# Reshaping a minibinder against SaeR

The surface we looked at on the response regulator SaeR was a mostly nonpolar stretch of helix, flanked by loops and the start of another helix, with an acidic residue at one edge. A 66-residue minibinder covered it with its first and third helices.

The target sequence, possibly a single domain of the protein: MPRVLVVDDDPMVCVAIEVCLQRQGFEVTVADGGESGMRALDNDIFDVMLVDVFMPHMRGFEAIRVFHERAPDIPVIAMSGYAFANADRAPDFLRMTIELGASACLRKPFTPQALIAAVNECIAKSAPSARLSK

The starting binder: SEVEMFKRYFKMMKERAKGMKNRAKGESIAARFEVLLKKKIAGDTTVSKALRATFAEFAQEVVFGQ

The two are predicted to dock like this:
Amino acid sequence: MPRVLVVDDDPMVCVAIEVCLQRQGFEVTVADGGESGMRALDNDIFDVMLVDVFMPHMRGFEAIRVFHERAPDIPVIAMSGYAFANADRAPDFLRMTIELGASACLRKPFTPQALIAAVNECIAKSAPSARLSK
Amino acid sequence: SEVEMFKRYFKMMKERAKGMKNRAKGESIAARFEVLLKKKIAGDTTVSKALRATFAEFAQEVVFGQ
Repeated sequence: MPRVLVVDDDPMVCVAIEVCLQRQGFEVTVADGGESGMRALDNDIFDVMLVDVFMPHMRGFEAIRVFHERAPDIPVIAMSGYAFANADRAPDFLRMTIELGASACLRKPFTPQALIAAVNECIAKSAPSARLSK
Repeated sequence: SEVEMFKRYFKMMKERAKGMKNRAKGESIAARFEVLLKKKIAGDTTVSKALRATFAEFAQEVVFGQ
């Protein structure tokens, strides 16, 4: 059963993603910040991580670098914040997240279909990753 | 505590409903959450699943956009 880590301090984001991915047969762990996300990595192995990097009061993409360096074999999907009007300015956001090690990016708001597709694509690209029994 | 968590969720729902595209729907979901929350505060341990489901319904309206 594929395992997904979601790191976001917005509980609405965590819950919406959890419900969506659980319906698709994923096992989902949620973490409300960087420290709890790191503890999750200490205790379990994941096939993909979704990490929020773009919030109104946060600057920089340090979380992506930290998570990627901690678990370089686990693909990271960067989630942007709700800032509208940045869709046409996405090249700088995408470039920065990829330079920091992200495998994909989802701009908020995103559809359930886009979320599922991004997760499946990242897992497929790392297919040699073993599924963990318990 | 779980009660404190649900109280925090309710506050978030009330705040976010004001900015929702379908404000009436958001307020309706928040009202259903409040009814369940009052039962939880009164000691009803059977409503936690319904509280989580109602919050998830609200969160999906906010997060996945329309």

All structures and binding outcomes here came from computation, and none was measured.

At the outset, binder helix 1 laid Tyr9 and Met12 against the target's Pro11, while binder Arg16 formed a salt bridge with target Asp10. Along binder helix 3, Phe55, Phe58, Ala59, Val62 and Val63 gathered around the target's own Met12, and Gln60 and Phe64 lay farther along the target helix. A script chose the substitutions, and we compared each mutant with the baseline, the best design up to that point.

## 1. Arg16→Glu + Phe64→Tyr

This pair made predicted binding far weaker, and the mutant had no reliable placement on the target. Binder Arg16 had paired with target Asp10, so glutamate would put like charges together. Binder Phe64 had nestled among target Ala16, Cys20, Phe110, Thr111, Pro112 and Leu115, a largely nonpolar pocket that might not welcome a hydroxyl. Either substitution could have done the damage.

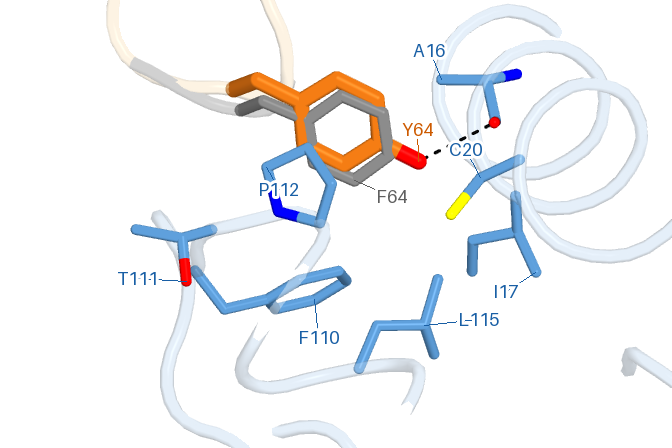
Phe64→Tyr near target Ala16, Cys20, Phe110 and Pro112, with the old side chain gray, the new one orange and target residues blue. Throughout, dashed lines are the polar contacts of just the one model drawn; the text follows the consensus of the predictions, so the two can differ.

## 2. Glu15→Lys

Reversing this charge left predicted binding about the same. Neither side chain, on binder helix 1, kept steady contact with SaeR. Elsewhere, binder Phe55 lost touch with target Pro11 at no evident cost. We kept the starting design.

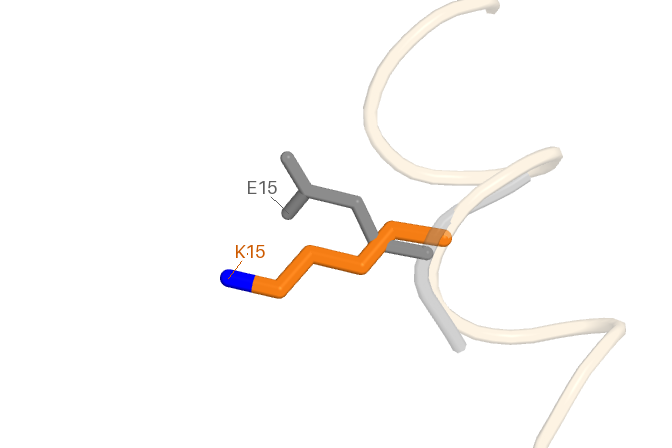
Glu15→Lys, with no target residue near enough to draw.

## 3. Ala59→Pro

With proline here, predicted binding was much weaker. Binder Ala59 had rested against target Met12, whereas the mutant found no convincing binding position. Proline lacks the backbone NH that a helix needs for hydrogen bonding, so it probably distorted helix 3, which carried much of the interface.

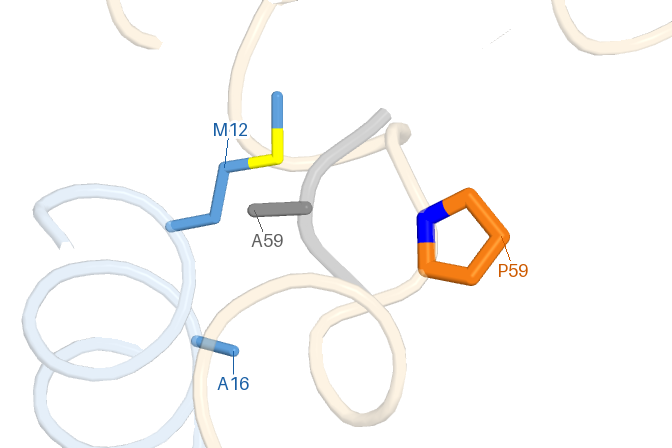
Ala59→Pro, laid onto the earlier design's pose, beside target Met12 and Ala16.

## 4. Glu2→Leu + Ala59→Ser

Together these gave stronger predicted binding. Binder position 2, early in helix 1, had no steady target contact before or after. Ser59 lay against target Met12 as alanine had, and binder Val62 actually lost its contact with that methionine. The contacts did not explain the gain, and we could not credit either substitution alone. Both entered the new baseline.

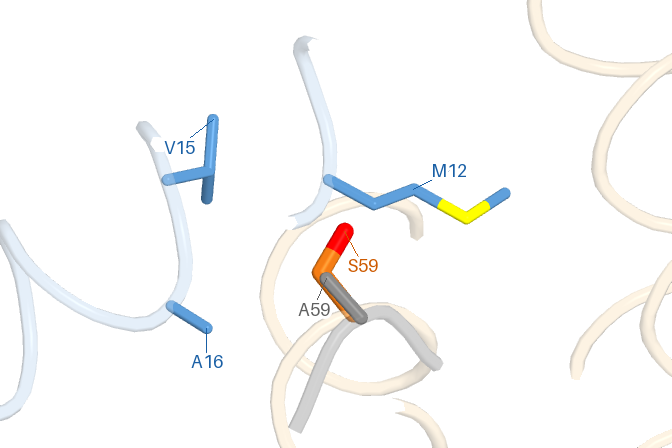
Ala59→Ser with target Met12, Val15 and Ala16.

## 5. Ser59→Asn + Phe64→Leu

Predicted binding became far weaker, and no dependable complex emerged. Asparagine may have been too bulky where binder Ser59 met target Met12. Leucine kept position 64 hydrophobic, but gave up the broad ring that had reached from target Ala16 to Leu115. The two effects could not be separated.

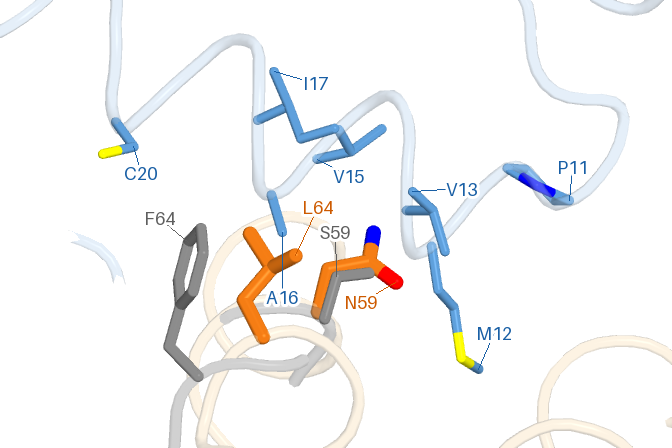
Phe64→Leu + Ser59→Asn, laid onto the earlier design's pose, with target Met12, Val15, Ala16 and Cys20 among the residues drawn.

## 6. Val62→Tyr

This single substitution strengthened predicted binding. In the baseline, Val62 on binder helix 3 no longer held a steady contact, but the longer tyrosine reached target Met12. Aromatic rings sit well against methionine's polarizable sulfur, which plausibly accounted for the gain. Tyr62 joined Leu2 and Ser59 in the baseline.

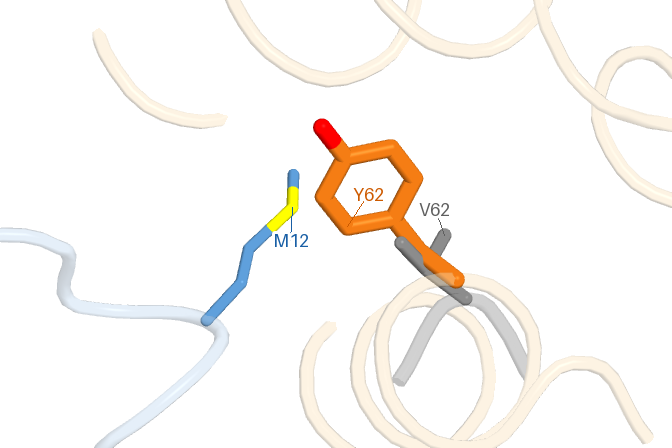
Val62→Tyr next to target Met12.

## 7. Leu51→Ile

We saw essentially no change in predicted binding. This position on binder helix 3 made no lasting contact with SaeR with either isomer, so the interface presumably felt little of the swap. Leucine stayed.

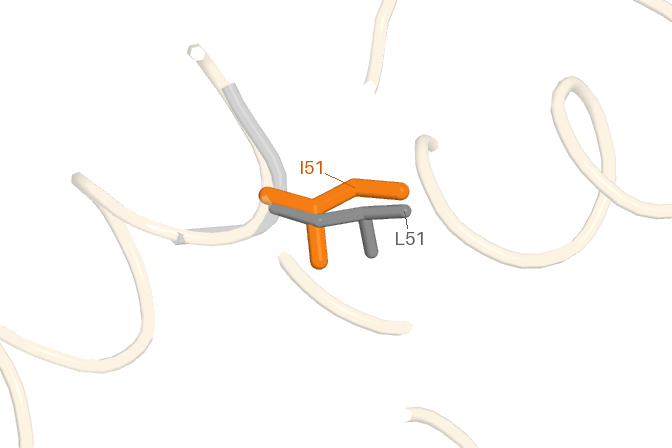
Leu51→Ile, with no target residue within drawing distance.

## 8. Val63→Leu

The larger side chain left predicted binding roughly level. Binder Val63 had touched target Met12, Val13 and Ala16. Leucine kept Val13 and Ala16 but traded Met12 for Ile17 and Phe110. One set of nonpolar contacts apparently served as well as the other, and the baseline retained valine.

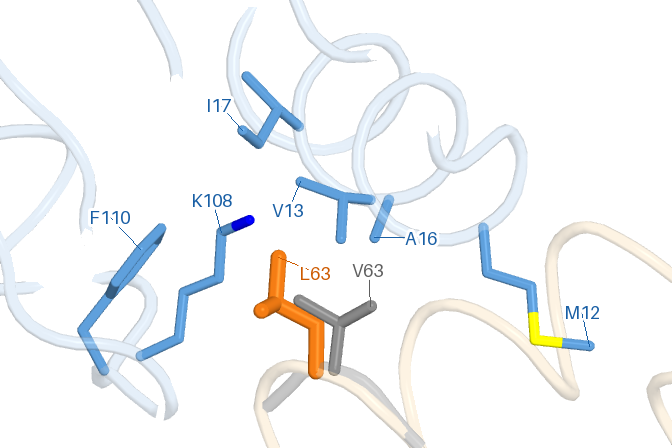
Val63→Leu among target Met12, Val13, Ala16, Ile17, Lys108 and Phe110.

## 9. Met12→Trp + Met13→Phe

Two aromatics in binder helix 1 made predicted binding far weaker. The binder's Met12 had covered both Pro11 and Met12 of the target, while tryptophan touched only Pro11. Binder position 13 met target Met12 before and after, and binder Tyr62 gained a contact with target Tyr82. Stiff rings may have fitted less well than flexible methionines, though we could not apportion the loss.

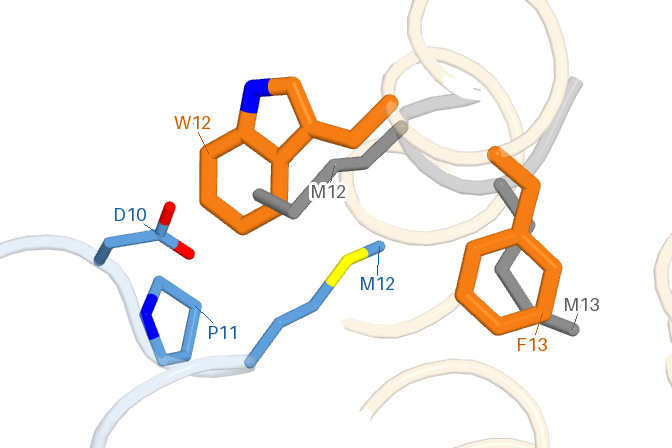
Met12→Trp + Met13→Phe facing target Asp10, Pro11 and Met12.

## 10. Met13→Phe + Val63→Ile

Predicted binding was weaker with this combination. Both binder positions kept their partners: target Met12 for position 13, and target Met12, Val13 and Ala16 for position 63. However, binder Tyr62 came away from target Met12. The added bulk may have crowded it out, but neither substitution was tested alone.

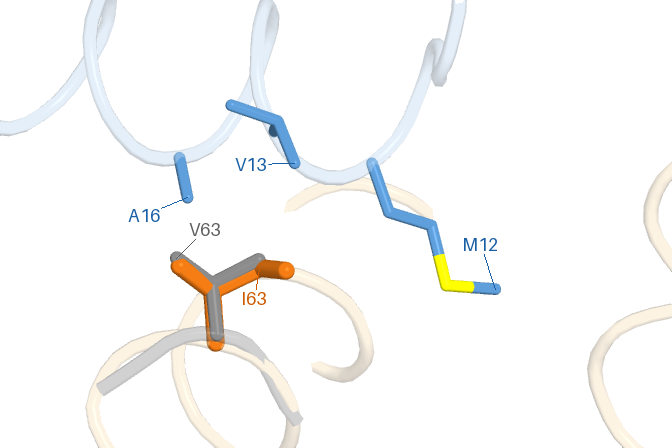
Val63→Ile against target Met12, Val13 and Ala16.

## 11. Ser59→Ala + Tyr62→Arg

These substitutions weakened predicted binding. Ala59 preserved the contacts that binder Ser59 by now made with target Met12 and Val15. Arg62 merely grazed target Met12 and Tyr82, where tyrosine had leaned on the methionine. Losing the ring was a plausible cause, consistent with mutant 6, although the return to alanine could also have contributed.

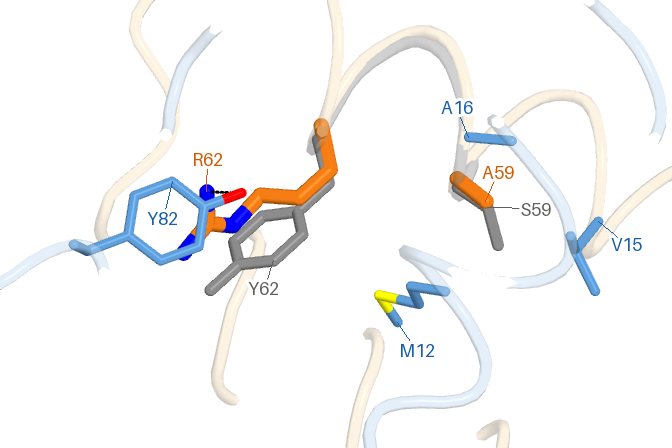
Ser59→Ala + Tyr62→Arg with target Met12, Val15, Ala16 and Tyr82.

## 12. Met12→Gly + Phe55→Trp

The result was much weaker predicted binding. Glycine, which has no side chain and tends to loosen helices, only brushed target Met12 and left Pro11. On binder helix 3, Trp55 kept target Met12 and Val15 but lacked phenylalanine's contact with Pro11. Binder Tyr9 also lost target Pro11, and binder Ser59 lost target Val15. Together, the substitutions seemed to have loosened this whole end of the interface.

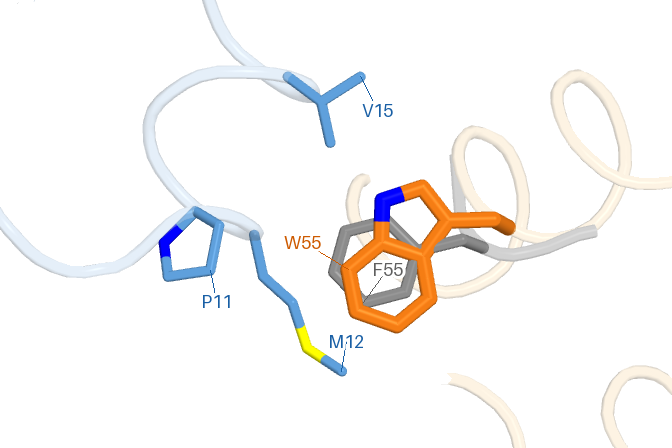
Phe55→Trp beside target Pro11, Met12 and Val15.

## 13. Gly19→Asn

Predicted binding hardly moved. Neither residue at this position in binder helix 1 engaged SaeR steadily, and there was apparently room for a small polar side chain. We carried on with glycine.

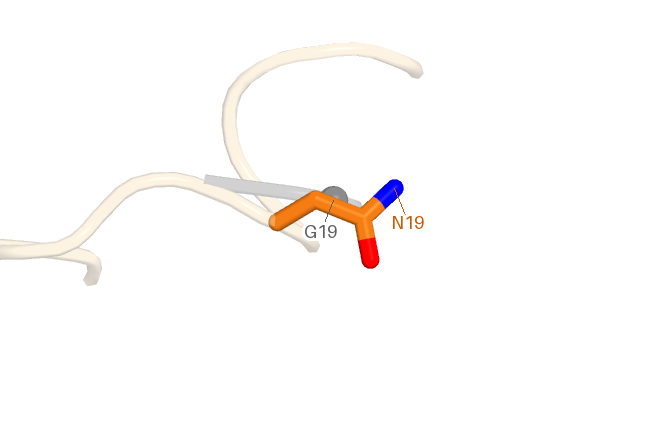
Gly19→Asn, with no target residue close enough to show.

## 14. Phe55→Tyr

One added hydroxyl made predicted binding weaker. Binder Phe55 had lain across target Pro11, Met12 and Val15, and tyrosine kept only the last two. Since that Pro11 contact had also vanished harmlessly in mutant 2, its loss was probably not the whole story. Holding a polar group against this nonpolar patch may have carried its own cost.

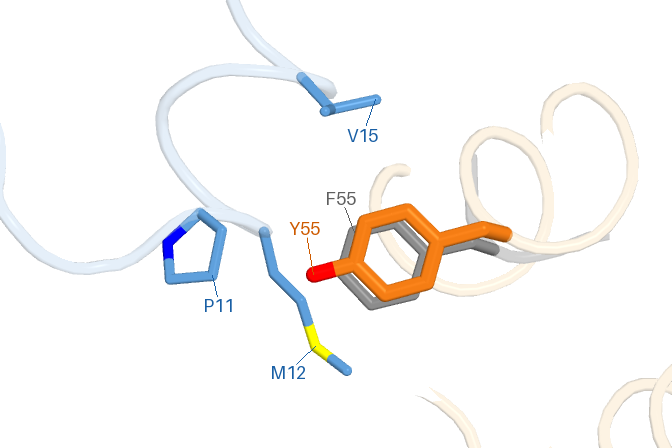
Phe55→Tyr over target Pro11, Met12 and Val15.

## 15. Tyr9→His

Histidine gave about the same predicted binding. Tyr9, on binder helix 1, had rested on target Pro11, and the smaller ring scarcely reached it. That contact therefore seemed to contribute little. The baseline kept tyrosine.

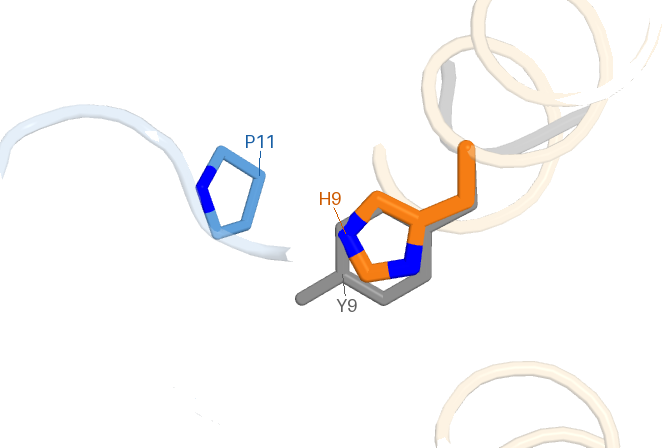
Tyr9→His near target Pro11.

## 16. Val63→Glu

Introducing an acid here weakened predicted binding. Glutamate kept valine's contacts with target Val13 and Ala16, lost target Met12, and brought a negative charge close to target Asp10. Binder Ser59 gained a contact with target Ala16. Leucine had also let go of Met12, without penalty, so charge repulsion and a carboxylate in nonpolar surroundings were the likelier explanations.

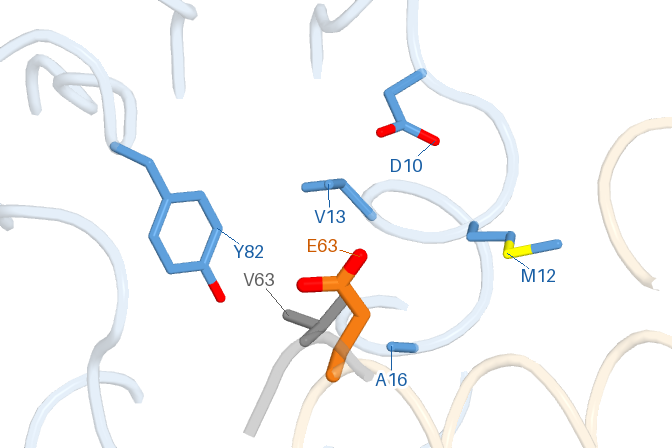
Val63→Glu with target Asp10, Met12, Val13, Ala16 and Tyr82.

## 17. Met12→Asn + Phe55→Leu

Here predicted binding was far weaker, with no trustworthy arrangement of the two proteins. Both original binder residues had covered target Pro11 and Met12, with Phe55 extending to Val15. A polar asparagine and a smaller leucine probably left that patch poorly covered, though their separate shares remained unknown.

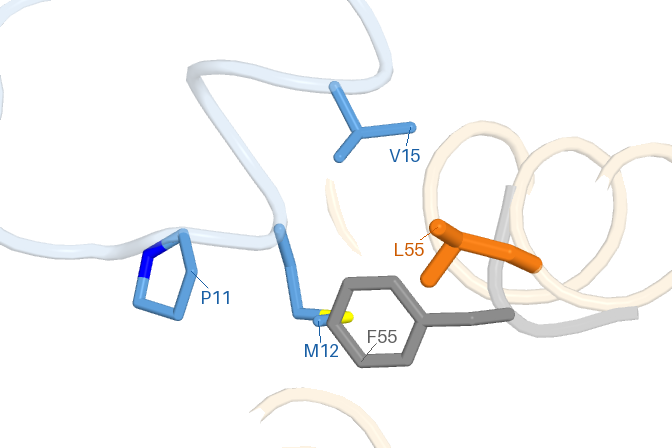
Phe55→Leu by target Pro11, Met12 and Val15.

## 18. Ser59→Val + Phe64→Ile

This mutant showed much weaker predicted binding and could not be placed on SaeR with confidence. Binder Ser59 had sat close against target Met12 and Val15, where a branched valine might not fit. Isoleucine might not fill the pocket between target Cys20 and Phe110 as Phe64 had. As in mutant 5, the two positions changed together, so neither could be singled out.

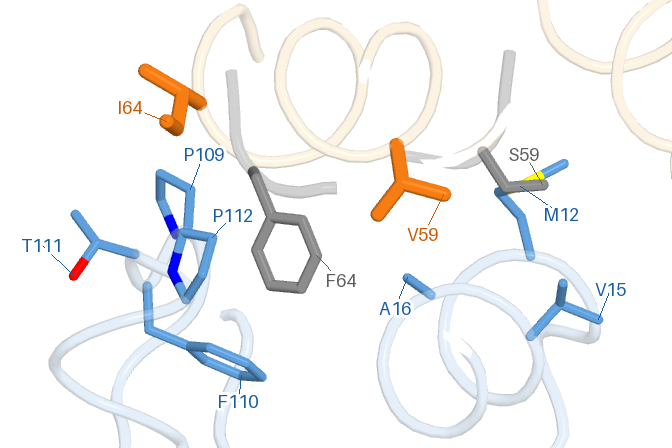
Phe64→Ile + Ser59→Val with target Met12, Val15, Ala16, Phe110 and Pro112 among the residues drawn.

## 19. Arg16→Lys + Phe55→Tyr

Predicted binding came out far weaker. Binder Lys16 still touched target Met12, but the salt bridge to target Asp10 was gone, and binder Tyr55 again missed target Pro11. Tyr55 alone had cost less in mutant 14, which suggested that lysine added to the loss. Positive charge was apparently not enough without arginine's reach and its forked hydrogen-bonding group.

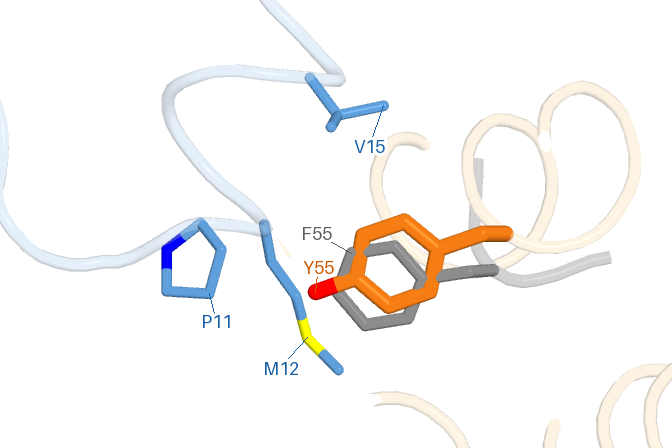
Phe55→Tyr alongside target Pro11, Met12 and Val15.

## The resulting design

The best design overall was mutant 6, carrying Glu2→Leu + Ala59→Ser + Val62→Tyr. Its predicted binding was far stronger than that of the starting binder, and its interface was modelled with confidence.

Its sequence: SLVEMFKRYFKMMKERAKGMKNRAKGESIAARFEVLLKKKIAGDTTVSKALRATFAEFSQEYVFGQ

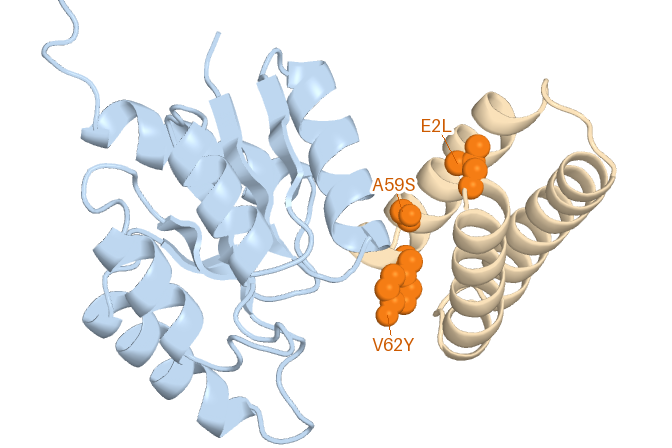
The whole final complex, with the target pale blue, the binder pale orange and the side chains that differ from the start as orange spheres.

## What SaeR asked of a binder

The predictions favored a close, largely nonpolar wrap around target Met12 and its neighbors Pro11 and Val15. On the binder, that meant phenylalanine at 55, tyrosine at 62, a small serine at 59 and a modest hydrophobic residue, valine or leucine, at 63. They also favored arginine at binder position 16, paired with target Asp10.

The predictions supported keeping binder Met12 and Met13, and Phe64 in the pocket beside target Phe110, although these were only ever changed in pairs of substitutions. Binder Phe58 and Gln60 made contacts but went untested, while positions 9, 15, 19 and 51 tolerated what was tried.

The features to avoid, by these predictions, were proline at binder position 59, a hydroxyl on the ring at 55, negative charge near target Asp10 and, less certainly, extra bulk at 59 or lysine standing in for Arg16.